Engineer: How does an antibody grip a surface where exposed aromatic rings lie beside acidic side chains? Our target is the DUF2158 domain-containing protein from Noviherbaspirillum.

Target sequence: MASVITHHSVRIVTLEPGDTVATQGLPGDIILEDIGRGWITHFIDEDGTVESYEDPFDTYNKALGSAKAAAEYQASGE

Starting antibody Fv: VH: EVQLVESGGGLVQPGGSLRLSCAASGYTYRILFMHWVRQAPGKGLEWVARVLRPPPQPSYNQKFKGRFTLSVDNSKNTAYLQMNSLRAEDTAVYYCARSSVKWWGQGTLVTVSS VL: DIQMTQSPSSLSASVGDRVTITCRSSQSINNNYYSNYLHWYQQKPGKAPKLLIYTTSNLKSGVPSRFSGSGSGTDFTLTISSLQPEDFATYFCSQLYSNRATFGQGTKVEIK

Co-folded model of the target and the binder:
Amino acid sequence: MASVITHHSVRIVTLEPGDTVATQGLPGDIILEDIGRGWITHFIDEDGTVESYEDPFDTYNKALGSAKAAAEYQASGE
Amino acid sequence: EVQLVESGGGLVQPGGSLRLSCAASGYTYRILFMHWVRQAPGKGLEWVARVLRPPPQPSYNQKFKGRFTLSVDNSKNTAYLQMNSLRAEDTAVYYCARSSVKWWGQGTLVTVSS
Amino acid sequence: DIQMTQSPSSLSASVGDRVTITCRSSQSINNNYYSNYLHWYQQKPGKAPKLLIYTTSNLKSGVPSRFSGSGSGTDFTLTISSLQPEDFATYFCSQLYSNRATFGQGTKVEIK
């Protein structure tokens, strides 16, 4: 079961083995996935389409820090 | 609803440079992803680049190898496309777009001619 | 890169006709994130592309119900069930692969 935190009203979801973006993600979520060689970040927009970083982060803490920064940036809109 | 407004197009000589801007306006949240797409007169659509922020992570169509550079100004909710070493074949309307290239600005015309 | 091939390149039809435009990708655009990101656009001369259908089959709000989309894998279609005079335009498909977009070359629809 994926773990979820909320940062600035944005869900940041960490997938467990066997989870997928499609099964665990909701519109607006930031998803962190361990792909073996690092942690890739997926962004789900308001209609459910997904854009992702091309390169993984080498540690979970770097991926999580980046996800929190993205949540903060988006929430600071006018 | 969020609107995207491109600017900075114009006439430039071959070998010259232009900087295009894509500003989000209206009652809006800050946009994480912006794409640039171009269309030469009478031709189809060609993807140029994408930037994700933060942190800025640009991705480019390799066709433009080293000539085009994306940057962002987070304080203005604006992305920029710096185009250098322009050629006649770069003449096109340049659009910015968001959300997996679903929502488009009006476009700005770049003409590269002597 | 994934190539997107539209067919036909142009067509001419009468008001009321059923029109089908196809878009074929050079490889499957399904992935393990969400379903395919195939979108359809209408573009009239001098205007930016306008979204009609997103993610294969979802009709954008305000688009007439005569427009529909279907497909999966490599083969996708846009259908106009009863062509109207205002449907004269060029139609494009798009997709994302590894977060970069590619576009079909367009299908010009002319009304007889």

Analyst: It has to cover the rings while offering polar partners to any charges it buries. Every structure and outcome here is a model prediction, not an experimental finding. Numbering runs sequentially along each chain, and the best design so far is the parent of each variant.

Engineer: What does light-chain N30Y/Y37N do?

Analyst: It is predicted to be neutral, so the parent stays. In CDR-L1, position 37 trades packing against target V50 for a hydrogen bond to its backbone, perhaps an even exchange. Position 30 has no lasting contact either way.

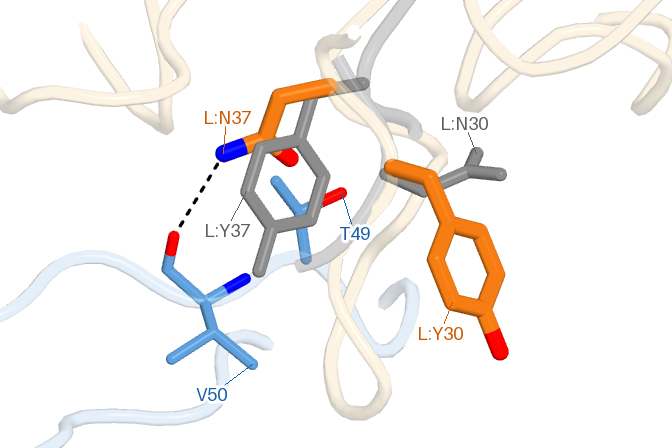
Light-chain N30Y/Y37N is shown with target T49 and V50, with old side chains gray, new ones orange and target residues blue. In every panel, a dashed line is a polar contact in that particular model; the text follows the consensus of the predictions, so the two can differ.

Engineer: And heavy-chain I31S/Q57L?

Analyst: Predicted affinity is higher, and this becomes the parent. Position 57 in CDR-H2 still rests on target Y53, whose ring may suit leucine better than polar glutamine. Position 31 only grazes target Y73 before and after. Neither change is isolated.

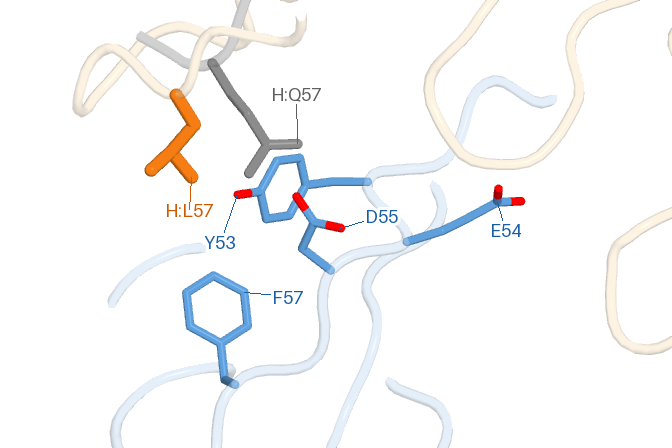
Heavy-chain Q57L is shown with target Y53, E54, D55 and F57.

Engineer: What about heavy-chain S99K/K102S, in CDR-H3?

Analyst: It ranks far lower and is dropped. K102 forms salt bridges with target D45 and D47 and a hydrogen bond with T49, all lost with serine. The new K99 merely lies against D45, suggesting that the charge's placement matters.

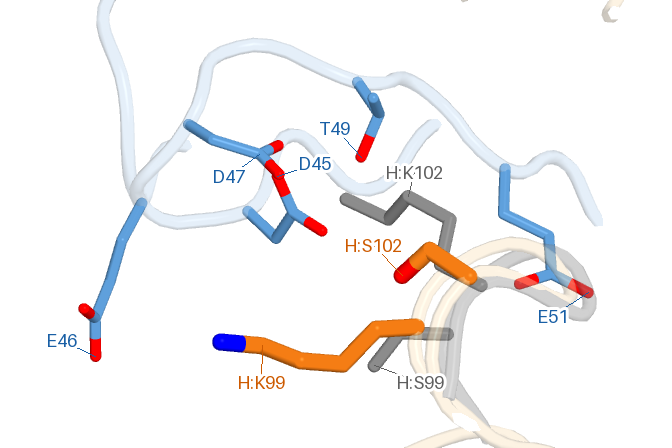
Heavy-chain S99K/K102S is shown with target D45, D47, T49 and E51.

Engineer: How does heavy-chain Y27N/L32M fare, in CDR-H1?

Analyst: It ranks about level, leaving the parent in place. Methionine, also hydrophobic, covers target F43, A70, Y73 and Q74 as leucine does. Position 27 gives up only a glancing contact with target G77.

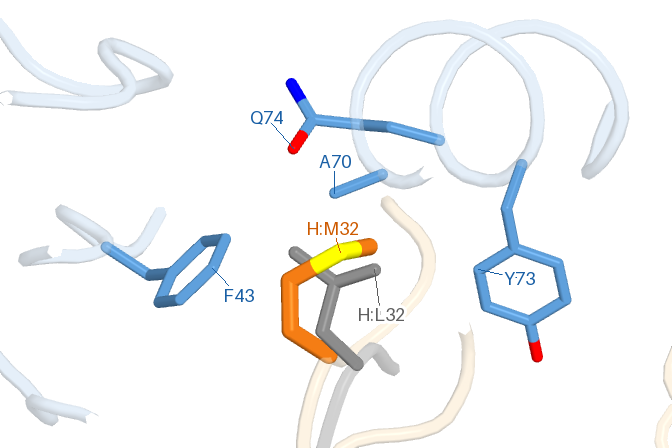
Heavy-chain L32M is shown with target F43, A70, Y73 and Q74.

Engineer: Heavy-chain L52I with light-chain Y33H?

Analyst: The pair is computed to be unfavorable and is not kept. Isoleucine retains leucine's contacts with target F43 and Y53, and light-chain 33 has no stable contact in either form. Heavy-chain R50 loses its salt bridge to target E51, a possible indirect cause.

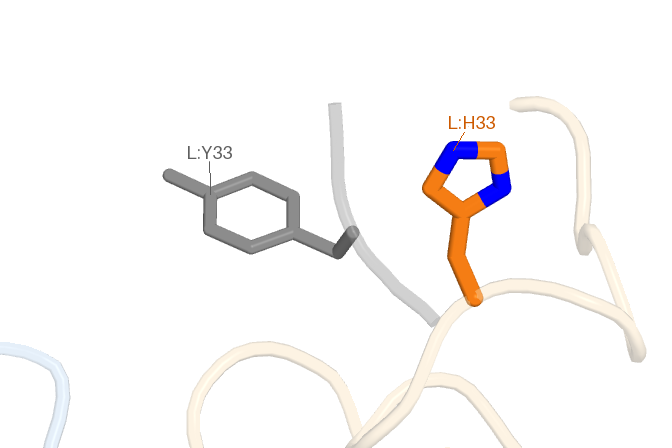
Light-chain Y33H is shown with the old binder laid onto the new pose and no target residue near enough to draw.

Engineer: What comes of heavy-chain L57F/S99N?

Analyst: It is predicted to strengthen binding and becomes the parent. Phenylalanine lies against both Y53 and the target's own F57. Asparagine hydrogen-bonds to target D45, which serine hardly reaches. Either could contribute.

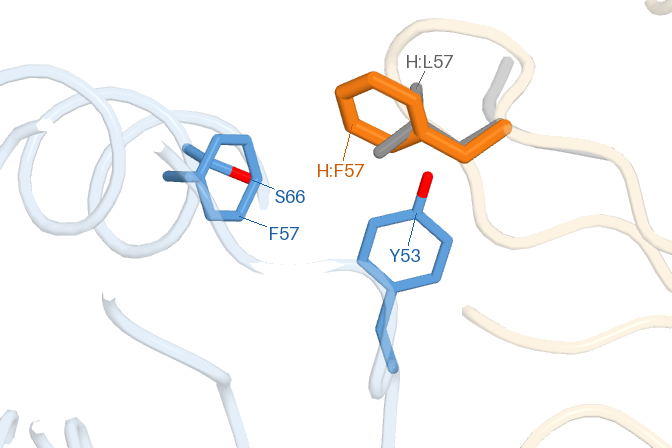
Heavy-chain L57F is shown with target Y53, F57 and S66.

Engineer: And heavy-chain R50I with light-chain Y54N/L96V?

Analyst: Predicted affinity is much lower, so the parent stands. Isoleucine cannot replace arginine's salt bridge to target E51 or its hydrogen bond to the S52 backbone. The smaller light-chain residues also give up packing, 54 against target D47 and 96 against E51, so the cost may be shared.

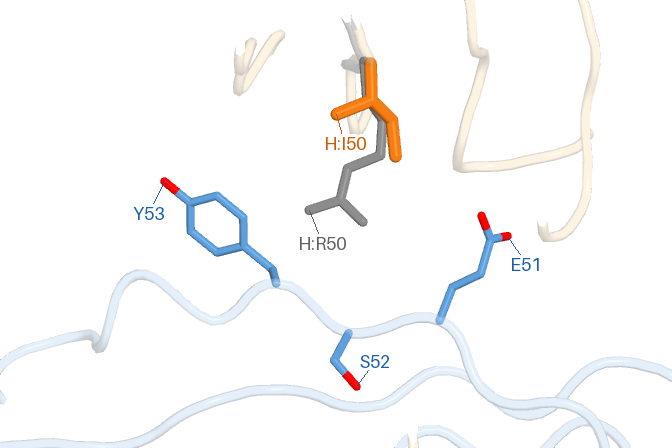
Heavy-chain R50I is shown with target E51, S52 and Y53.

Engineer: What about heavy-chain F33L/R50Q?

Analyst: This is computed to be strongly unfavorable and is discarded. Leucine keeps target F43 and E51 and adds S52 and Y53, but glutamine loses both of arginine's bonds, and the pose shifts. Both variants lacking R50 fare badly, suggesting that E51 needs its countercharge.

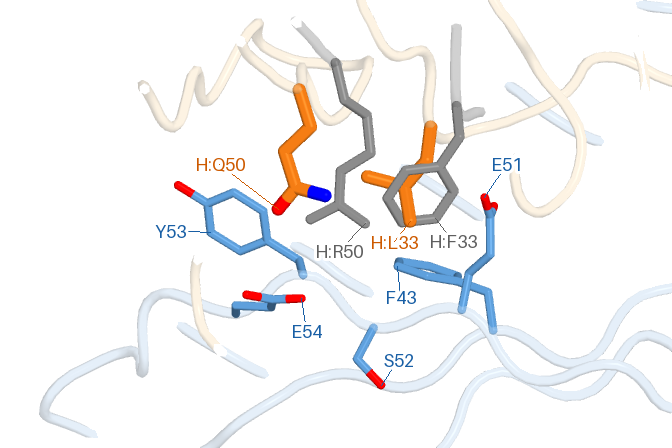
Heavy-chain F33L/R50Q is shown with target F43, E51, S52, Y53 and E54.

Engineer: Heavy-chain T28A/L32E with light-chain H39Y?

Analyst: It ranks far below the parent, which stays. Glutamate loses leucine's hold on target F43, A70 and Q74, plausibly because a charge suits this largely nonpolar patch poorly. Neighboring heavy-chain R30 also loses its packing on the target helix. The other changed positions have marginal contacts at most.

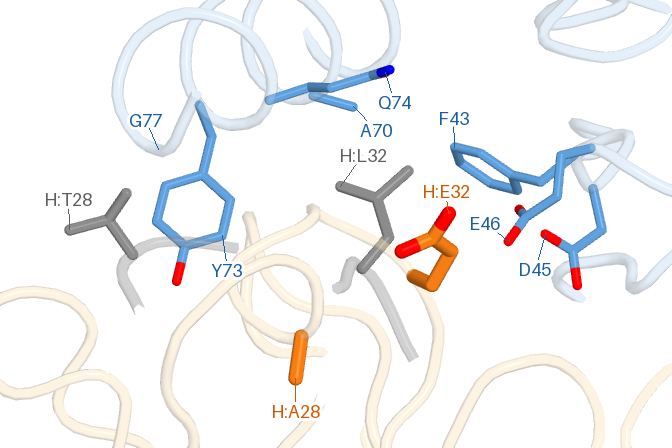
Heavy-chain T28A/L32E is shown with target F43, A70, Y73, Q74 and G77.

Engineer: How about heavy-chain T28K/F57R/K102R?

Analyst: It is predicted to weaken binding sharply and is set aside. R102 keeps lysine's bonds to target D45, D47 and T49, R57 still meets target Y53 and F57, and K28 only brushes the helix. The contacts do not explain a loss this large.

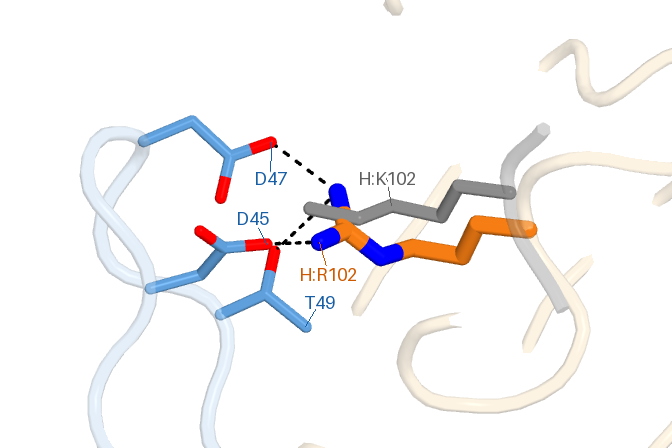
Heavy-chain K102R is shown with target D45, D47 and T49.

Engineer: And heavy-chain R53L with light-chain Y54S?

Analyst: The combination is predicted to be deleterious and is not carried forward. Leucine still touches target Y73 but lacks arginine's hydrogen bond, while serine gives up tyrosine's packing against target D47. Heavy-chain N99 also loses target D45, leaving several possible causes.

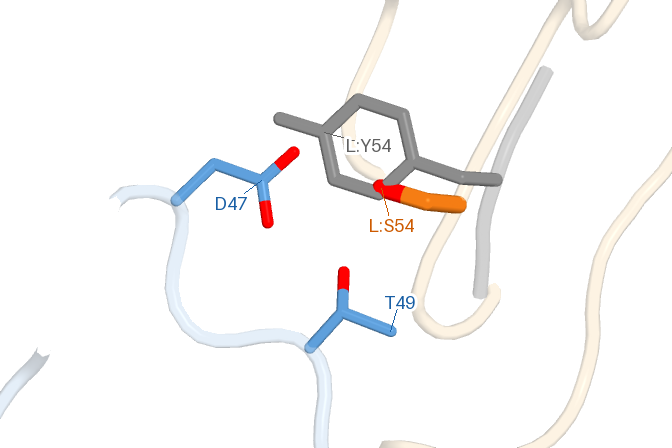
Light-chain Y54S is shown with target D47 and T49.

Engineer: What happens with heavy-chain F57L and light-chain Y37N?

Analyst: Predicted affinity is essentially unchanged, and so is the parent. Leucine reaches target Y53 and F57 here too, and asparagine keeps the hydrogen bond to the target V50 backbone while losing the packing. This hints that heavy-chain S99N mattered more than L57F earlier.

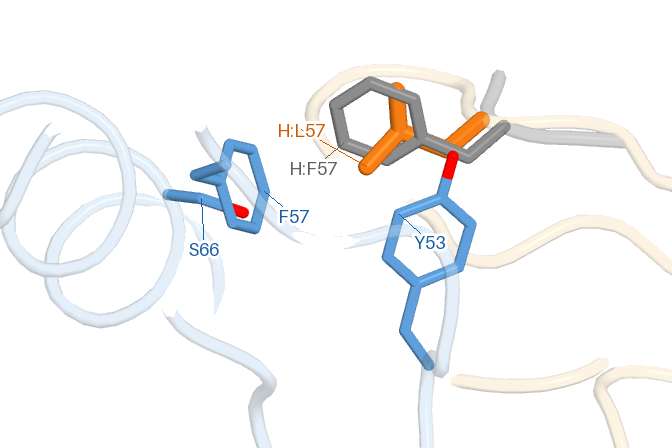
Heavy-chain F57L is shown with target Y53, F57 and S66.

Engineer: Heavy-chain L32G/K102T?

Analyst: It ranks far lower and is dropped. No reliable pose emerges, so new contacts cannot be read. The changes remove both the leucine over target F43 and the lysine bridging D45 and D47, probably costing separate anchors at once.

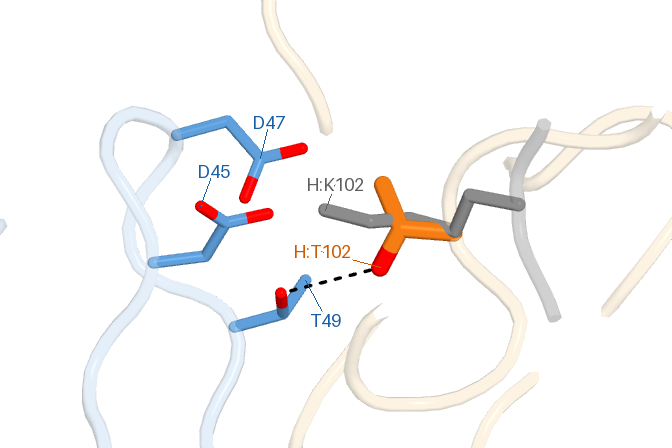
Heavy-chain K102T is shown with target D45, D47 and T49.

Engineer: What of heavy-chain L52Y/S100G with light-chain L96Y?

Analyst: The set is predicted to be neutral, so the parent remains. Y52 covers target F43 and Y53 as leucine does. Glycine keeps the backbone hydrogen bond to target E51 but loses serine's side-chain bond, while light-chain Y96 adds one to E51, possibly compensating.

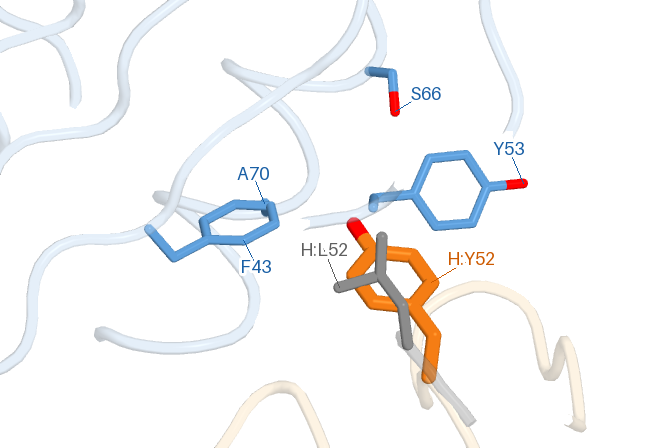
Heavy-chain L52Y is shown with target F43, Y53, S66 and A70.

Engineer: And heavy-chain Y29R/S100A with light-chain S98G?

Analyst: This is computed to be favorable and becomes the parent. R29 lies against target Q74, where tyrosine has no persistent contact. A100 keeps only its backbone bond to target E51, and light-chain G98 bonds to target E54 through its backbone instead of a hydroxyl. The new arginine contact may help, but it is not isolated.

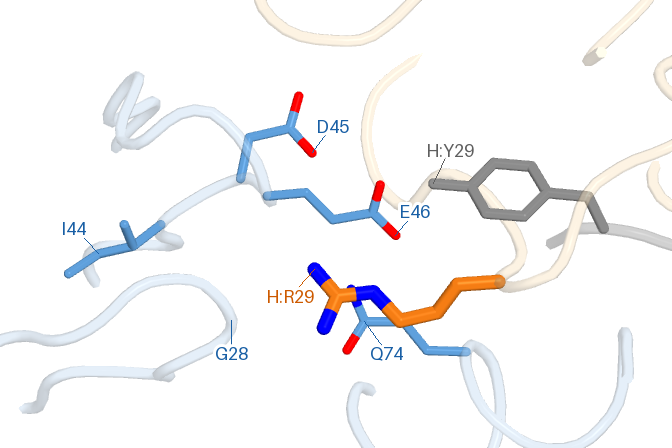
Heavy-chain Y29R is shown with target D45, E46 and Q74, with the old binder laid onto the new pose.

Engineer: How does heavy-chain F57Y with light-chain Y34N/Y37K compare?

Analyst: It ranks about the same, and the parent is retained. Heavy-chain Y57 preserves the packing on target Y53 and F57. Both light-chain positions lose touch with target V50, suggesting that those contacts contribute little.

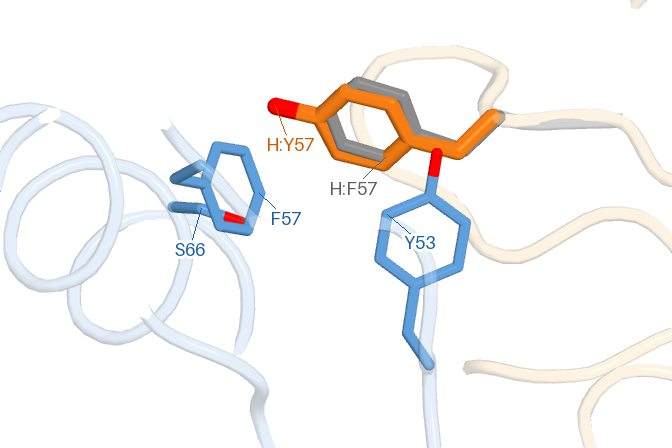
Heavy-chain F57Y is shown with target Y53, F57 and S66.

Engineer: Which design is best overall?

Analyst: The one carrying heavy-chain Y29R/I31S/Q57F/S99N/S100A and light-chain S98G. It ranks far higher than the start, with a confidently predicted interface.

Final sequence: VH: EVQLVESGGGLVQPGGSLRLSCAASGYTRRSLFMHWVRQAPGKGLEWVARVLRPPPFPSYNQKFKGRFTLSVDNSKNTAYLQMNSLRAEDTAVYYCARNAVKWWGQGTLVTVSS VL: DIQMTQSPSSLSASVGDRVTITCRSSQSINNNYYSNYLHWYQQKPGKAPKLLIYTTSNLKSGVPSRFSGSGSGTDFTLTISSLQPEDFATYFCSQLYGNRATFGQGTKVEIK

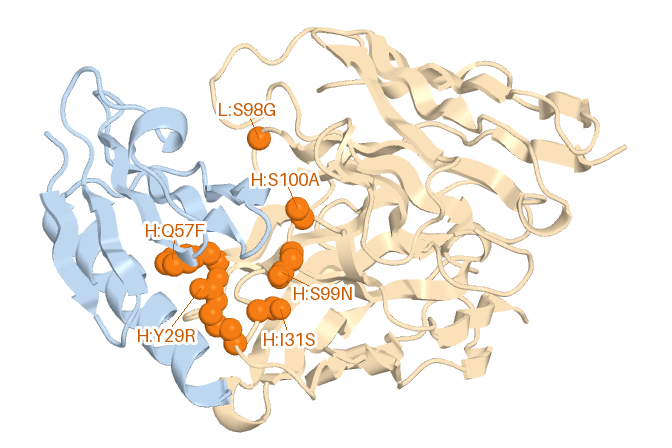
The final complex is shown with the target pale blue, the binder pale orange and side chains differing from the start as orange spheres.

Engineer: So what does this target want from a binder?

Analyst: The predictions favor precisely placed positive charges beside hydrophobic packing, though the changes come in groups, so each assignment is an inference. On the heavy chain, that means R50 at target E51, K102 at D45 and D47, and probably N99 donating a hydrogen bond to D45. Heavy-chain 32 suits leucine or methionine over target F43, 52 leucine or tyrosine, and 57 leucine or an aromatic ring against Y53. Heavy-chain R53 at target Y73 and light-chain Y54 at D47 look worth keeping, and heavy-chain R29 may help at Q74. Light-chain 34 and 37 appear tolerant.

The predictions argue against removing the charge from heavy-chain 50 or 102, putting glutamate or glycine at 32, or adding positive charge indiscriminately because the site is acidic.